Researcher: The surface our minibinder covers is a helix and its neighbouring loops on an archaeal thioredoxin-like fold domain-containing protein.

The target is: MKMTTVELYYSDTCLTCHQVRALLMETLPKTVKFKEINTSYPEGKQKASELNIMSVPTVVIDKDVVFVGRVSKDELLKELSLRK

The 93-residue starting binder is: NHNPSYFSEEDQVKENLRVMDELAEDPEEALKYREPILKVILAIIEFAKKKGDKEKLEKLKKYVERTYKEVKKDKKAFAKFLKEVIKLIRKFL

Computed backbone of the complex, before any changes:
């Protein structure tokens, strides 16, 4: 069974990114693989470019850009339920 | 301001200030993010130093660092501190 992967694209100087990270950390089930991609560095910036990610925070679920900017808990839970 | 690019420092400062204004009106939420708020405040001060007023901004930085230690466990005191710091920082931007 392939695990759902959630990626958070963020930068070091992004306060909203910390809010989204906290939400993800408290909401994602243990069955989800969580990764953080720092766009302040060339590797993270390149990964973001490959998905046409133009701003942070951005949440990617299994290669799909799902949320750009702020995320509510309800929006996140709804999206996770669609992927069960 | 909803800049969709990999932000200029100026755009990041504007967005961070807007978020801090919101957090300052919610003491419980502000306290939850106190550490990243401090890091962002210090980053904005360093950005502002590039435009001048370095001596005044260094004094502000030391005030921020000292006062943070005093208020970081008290949500009402921290929110009040955050409101004050936002006002002070804006004078240099």
């Amino acid at each position: 069974m392939k695990m759902t992967t959630v990626e958070l694209y963020y930068s070091d100087t992004c306060l909203t990114c910390h809010q989204v990270r906290a939400l993800l950390m408290e909401t994602l089930p243990k069955t989800v693989k969580f990764k953080e991609i720092n766009t302040s560095y060339p590797e993270g910036k390149q990964k973001a470019s490959e998905l046409n990610i133009m701003s942070v925070p951005t949440v990617v679920i299994d290669k799909d850009v799902v949320f750009v900017g702020r995320v509510s808990k309800d929006e996140l839970l709804k999206e996770l339920s669609l992927r069960k | 301001n909803h800049n969709p690019s990999y932000f200029s420092e100026e755009d990041q400062v504007k967005e961070n200030l807007r978020v801090m204004d919101e957090l300052a009106e919610d003491p419980e939420e502000a306290l939850k993010y106190r550490e990243p708020i401090l890091k962002v405040i210090l980053a904005i001060i360093e950005f502002a130093k590039k435009k001048g007023d370095k001596e005044k901004l260094e004094k502000l930085k030391k005030y921020v660092e000292r006062t943070y230690k005093e208020v970081k466990k008290d949500k009402k005191a921290f929110a009040k501190f955050l409101k004050e710091v936002i006002k002070l920082i804006r004078k240099f931007l």

Modeller: Every structure and binding effect here is computed, not measured. Each step is compared with the baseline, the best design so far.

Researcher: Binder Asn16, in helix 1, hydrogen-bonds to the backbone of target Thr13 and Leu15. With N16L, is binding tightened or loosened?

Modeller: Greatly loosened, by the look of the prediction, so Asn16 stays. The binder can no longer be placed reliably, probably because leucine's side chain cannot make those bonds.

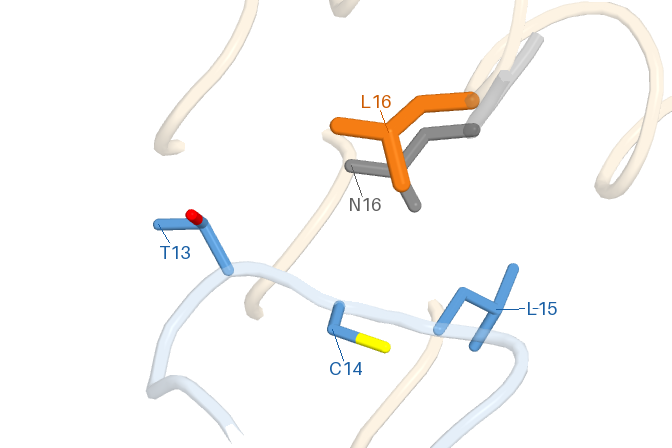
N16L laid onto the earlier pose, with the old side chain gray, the new one orange, and target Thr13, Cys14 and Leu15 blue. These views use one predicted model apiece and draw its polar contacts as dashes; only those that persist from model to model count as bonds in the text.

Researcher: Binder Gln12, also in helix 1, hydrogen-bonds to target Thr13. How would you classify binding after Q12Y?

Modeller: Predicted to decrease, so the baseline stands. Tyrosine rests against target Val56 instead, and its rigid ring may fit poorly beside Thr13.

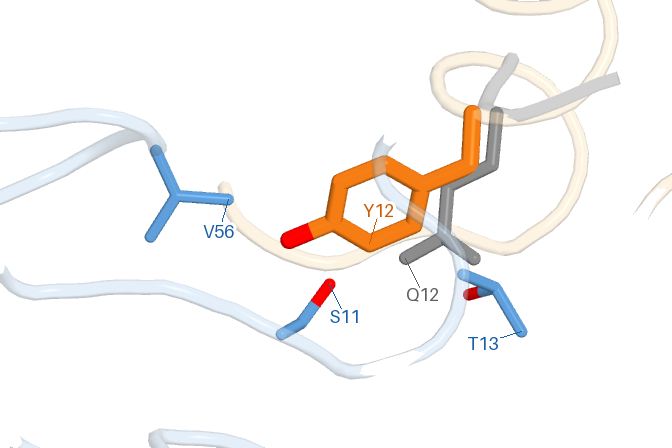
Q12Y with target Ser11, Thr13 and Val56.

Researcher: Binder Phe7, in the opening loop, lies against target Ser55. What verdict would you give F7M?

Modeller: Favourable; predicted binding goes up, and F7M enters the baseline. Methionine only grazes target Met54 and Ser55, so the contacts don't explain the gain.

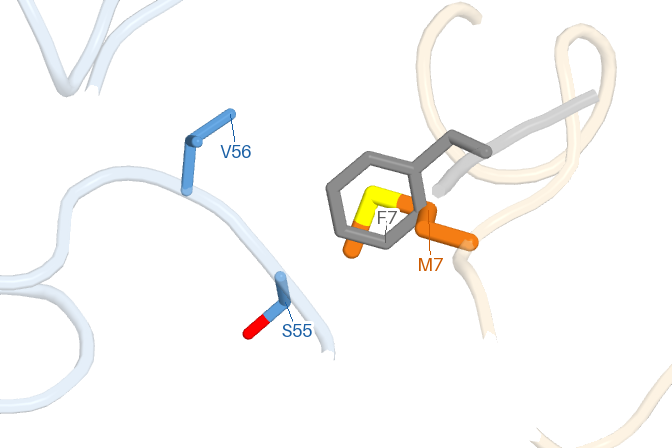
F7M with target Ser55 and Val56.

Researcher: In binder helix 1, Glu15 brushes target Thr16, and Glu22 forms a salt bridge with target Arg70. Could you tell me whether E15G with E22A improves affinity?

Modeller: No, predicted affinity drops, and neither is kept. Both contacts disappear, while target Leu15 trades binder Leu23 for Met20 and Val40. The lost charge pair or glycine's weakening of the helix could be responsible.

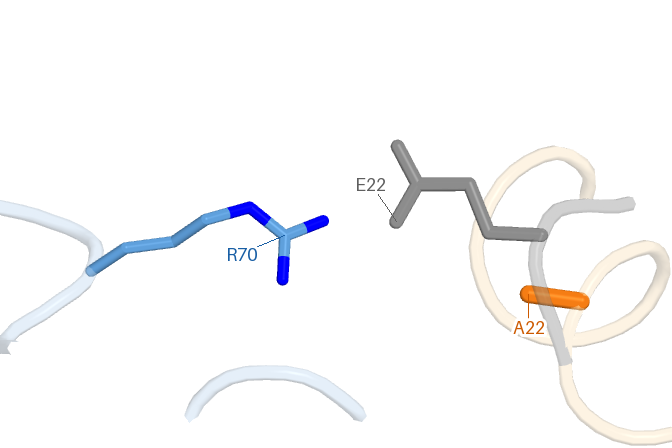
E22A with target Arg70.

Researcher: Binder Leu23, in helix 1, sits against target Leu15. Does L23F make it bind better?

Modeller: No, it is predicted to bind worse, so leucine stays. Phenylalanine reaches target Leu15 and Gln19, but binder Tyr33 loses target Ala22 and binder Pro36 loses Leu15. The ring may crowd helix 2.

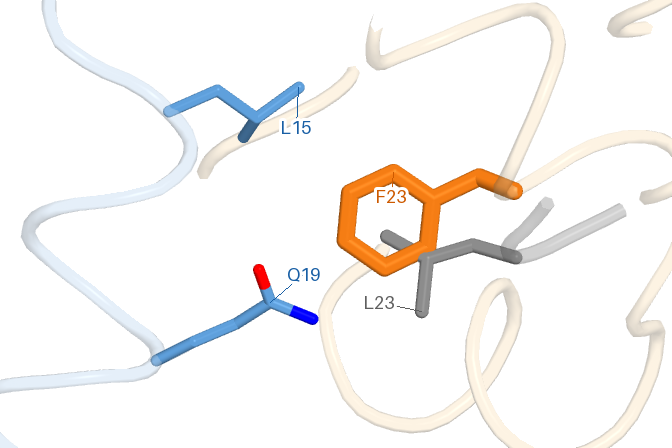
L23F with target Leu15 and Gln19.

Researcher: Back to binder Asn16 and its bonds to the backbone of target Thr13 and Leu15. What happens with N16V?

Modeller: Modelled binding gets much weaker, and the change is dropped. No dependable arrangement emerges. Valine, like leucine, lacks the amide that seems to anchor the binder.

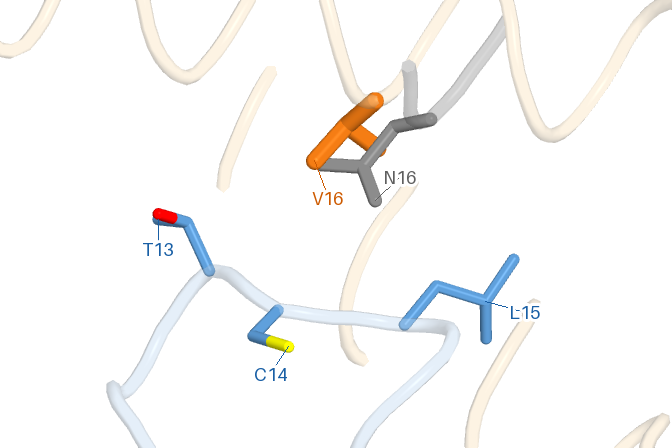
N16V with target Thr13, Cys14 and Leu15.

Researcher: Binder Glu15 skims target Thr16, and binder Leu23 meets target Leu15. Do E15S and L23Y together tighten or loosen binding?

Modeller: They loosen it sharply in the prediction, so neither stays. The binder's placement becomes uncertain. Bulk at position 23 is a plausible cause, given L23F, but the serine may contribute.

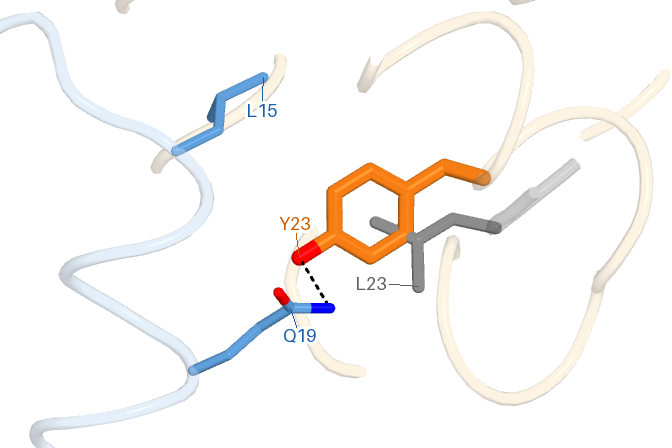
L23Y with target Leu15 and Gln19.

Researcher: Binder Ser5, in the opening loop, lightly contacts target Met54. Is binding increased, decreased or unchanged by S5Q?

Modeller: About unchanged, as computed, so serine remains. Glutamine reaches target Ser49 and Met54, apparently too faintly to matter.

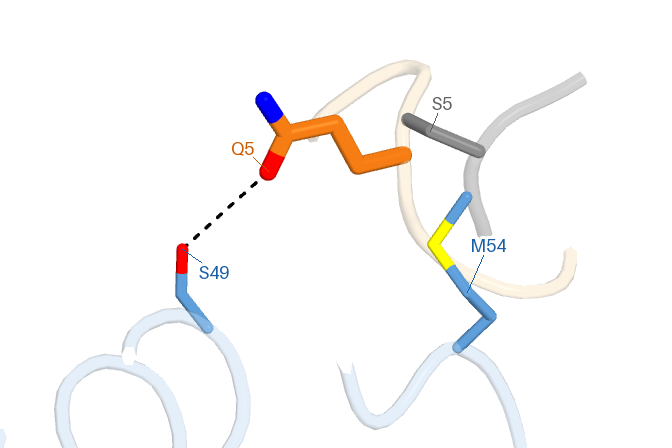
S5Q with target Ser49 and Met54.

Researcher: Binder Tyr33, in helix 2, lies across target His18, Gln19 and Ala22. Your verdict on Y33S?

Modeller: Very unfavourable; predicted binding falls steeply, and the baseline holds. Serine makes no lasting contact, and binder Leu23 and Pro36 lose target Leu15. The broad ring likely both covers the target helix and supports neighbouring contacts.

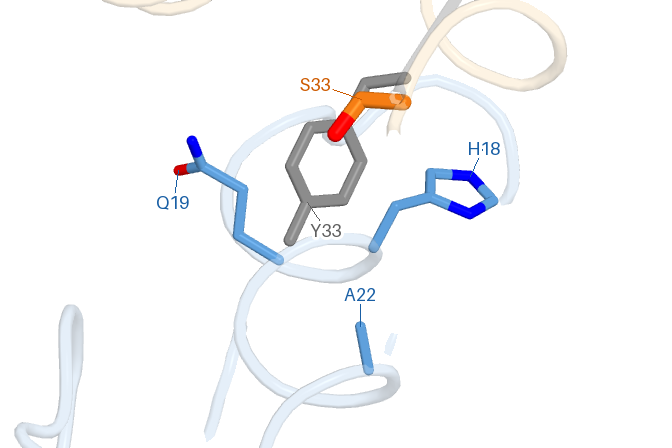
Y33S with target His18, Gln19 and Ala22.

Researcher: Binder Met7 grazes target Met54 and Ser55, while Ala43, in binder helix 2, just reaches target Thr13. Would M7N with A43Y improve affinity?

Modeller: No, computed affinity drops, and both are discarded. Asn7 makes no persistent contact. Tyr43 presses on Thr13, but binder Leu23 and Pro36 come off target Leu15. Tyrosine might wedge the surfaces apart, though its effect can't be separated from losing methionine.

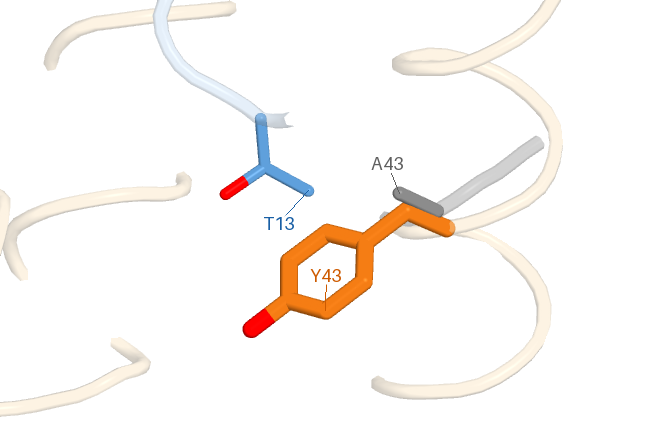
A43Y with target Thr13.

Researcher: Binder Pro4, in the opening loop, has no regular target partner, and binder Tyr33 covers target His18, Gln19 and Ala22. Do P4N and Y33F make it bind better?

Modeller: Yes, predicted binding goes up, and both join the baseline. Asn4 remains unengaged, Phe33 keeps the same partners, and binder Val40 gains target Leu15. The tyrosine hydroxyl looks dispensable, but neither change can be credited alone.

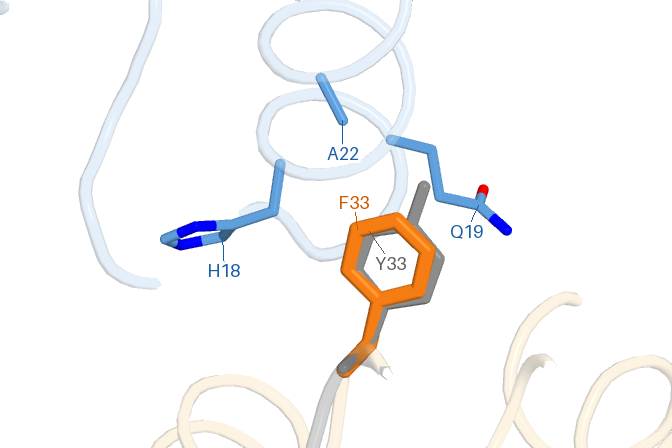
Y33F with target His18, Gln19 and Ala22.

Researcher: Binder Leu60, in helix 3, has no stable contact with the target. What happens if we go with L60F?

Modeller: Nothing really; modelled binding is roughly unchanged, and leucine stays. Phenylalanine also sits off the interface, which probably explains it.

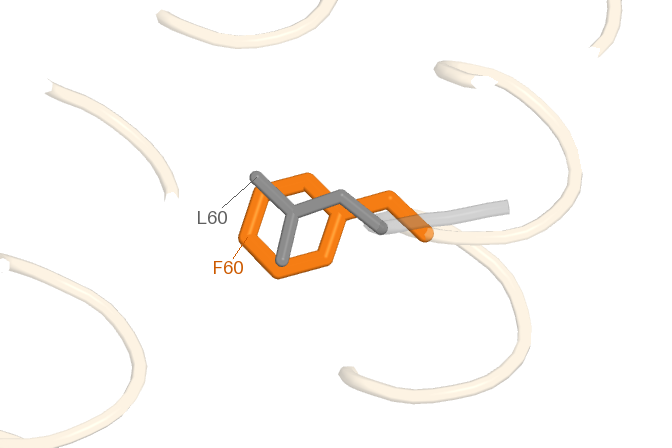
L60F, with no target residue close enough to draw.

Researcher: Binder Leu23 still rests on target Leu15. With L23F on this baseline, is binding tightened or loosened?

Modeller: Loosened again, going by the prediction, so it is set aside. The ring meets target Leu15 and Gln19, binder Val19 gains target Thr16, and binder Glu29 hydrogen-bonds to target Gln19. These added contacts don't account for the loss; leucine may simply fit better.

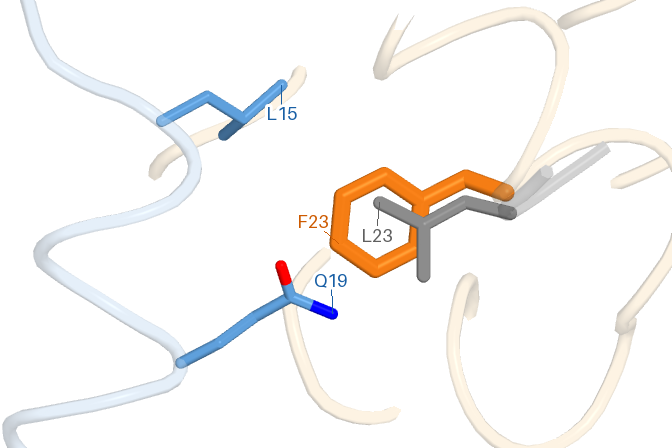
L23F with target Leu15 and Gln19.

Researcher: Binder Asn1, at the chain's tip, has no settled target contact, and Val19, in binder helix 1, touches target Leu15. How would you classify binding with N1S and V19Q?

Modeller: Greatly decreased in the prediction; neither is kept. Ser1 stays free, and the new glutamine still meets Leu15. A polar amide against that hydrophobic side chain is the likelier cause, though it isn't isolated.

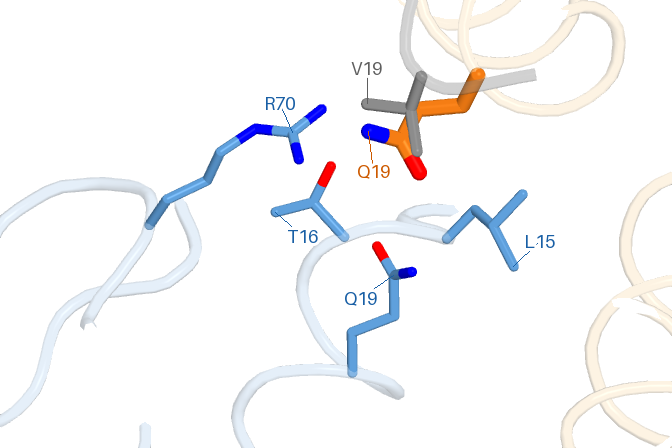
V19Q with target Leu15, Thr16, Gln19 and Arg70.

Researcher: Binder Asn16 still holds the backbone of target Thr13 and Leu15. What is the verdict on N16F?

Modeller: Strongly unfavourable; predicted binding plunges, so Asn16 remains. There is no trustworthy bound arrangement. Hydrophobic side chains of different sizes all fare badly here, which points to the hydrogen bonds.

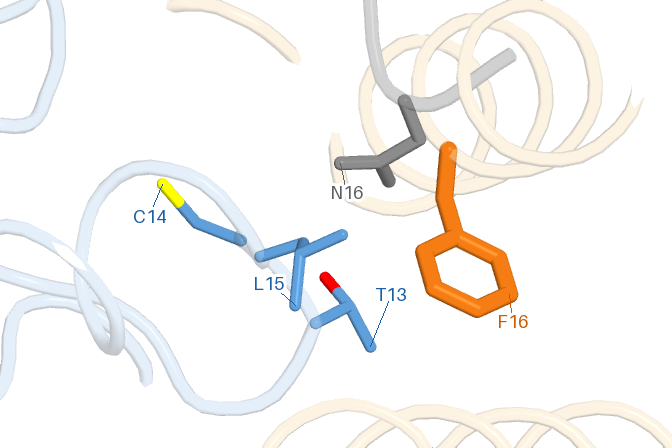
N16F with target Thr13, Cys14 and Leu15.

Researcher: In this baseline, binder Gln12 no longer contacts the target consistently. Could you say whether Q12M improves affinity?

Modeller: Yes, predicted affinity improves, and Q12M is carried forward. Methionine nestles against target Thr13 and Cys14. Its flexible, nonpolar chain may follow that loop better than glutamine or the rigid tyrosine.

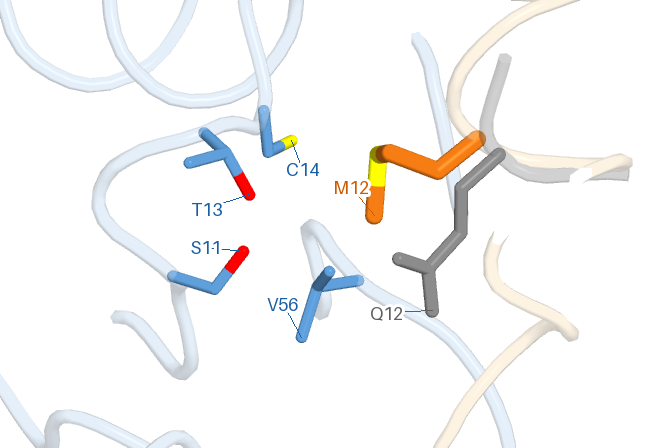
Q12M with target Ser11, Thr13, Cys14 and Val56.

Researcher: Binder Glu15 brushes target Thr16, and binder Val19 lies on target Leu15. Do E15Y and V19A make it bind better?

Modeller: No, computed binding stays about the same, and so does the baseline. Tyr15 lies against target Thr16 and Pro57, and Ala19 keeps Leu15. Binder Met12 loses target Thr13, while binder Arg18 is no longer near the like-charged target Arg70. Gains and losses may cancel.

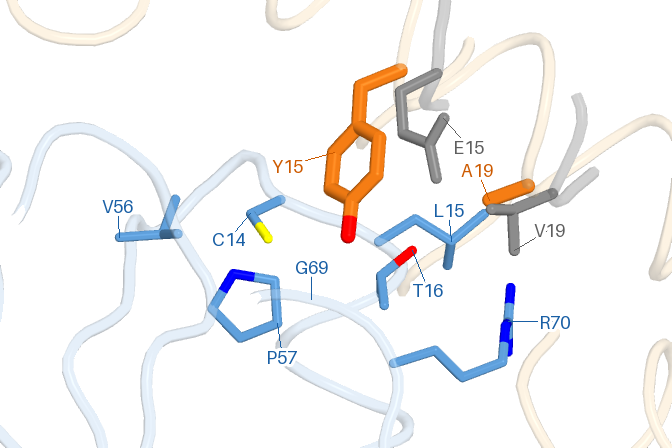
E15Y and V19A with target Leu15, Thr16, Pro57, Arg70 and their neighbours.

Researcher: Binder Ser5 now skims target Ile53 and Met54. What happens with S5T?

Modeller: Very little; predicted binding is flat, and serine stays. Threonine only brushes Met54, suggesting again that this position is peripheral.

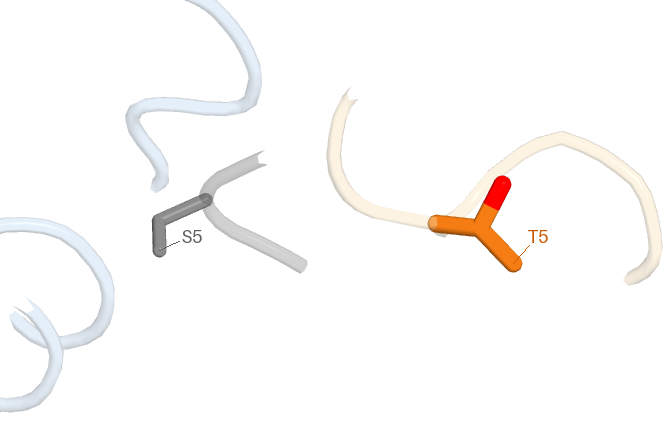
S5T, with the old binder laid onto the new pose and no target residue close enough to draw.

Researcher: Which design comes out best overall?

Modeller: The one carrying P4N, F7M, Q12M and Y33F. It is predicted to bind far better than the start, with a confidently modelled interface.

Its sequence is: NHNNSYMSEEDMVKENLRVMDELAEDPEEALKFREPILKVILAIIEFAKKKGDKEKLEKLKKYVERTYKEVKKDKKAFAKFLKEVIKLIRKFL

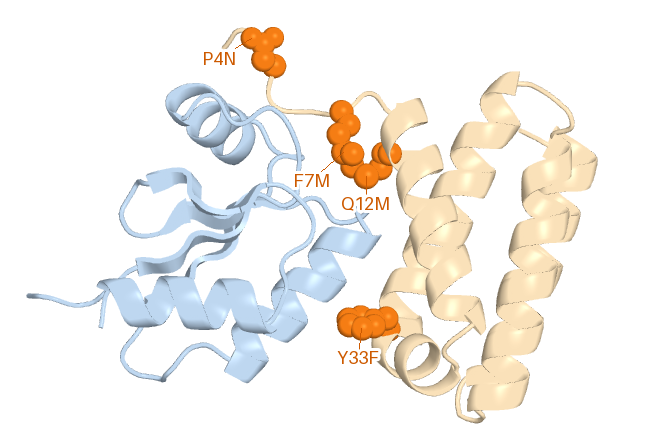
The final complex, with the target pale blue, the binder pale orange, and side chains that differ from the start as orange spheres.

Researcher: So what does this target want from a binder?

Modeller: The predictions favour asparagine at binder position 16, bonded to the backbone of target Thr13 and Leu15. Around the Leu15 side chain they favour aliphatic residues: binder Val19, Leu23, Ile37 and Val40. Binder position 33 suits an aromatic ring across target His18, Gln19 and Ala22. Flexible methionines suit binder position 12, against target Thr13 and Cys14, and position 7, beside target Ser55.

At the edges, binder Tyr6 hydrogen-bonds to target Thr39, and binder Glu22 and Lys32 pair with target Arg70 and Glu26 respectively, though no step isolates their worth.

The predictions argue against hydrophobic replacements at binder position 16, rings at 23, tyrosine at 12 and serine at 33. From paired changes, and so less firmly, they also discourage glutamine at 19, bulk at 43 and removing the charge at 22.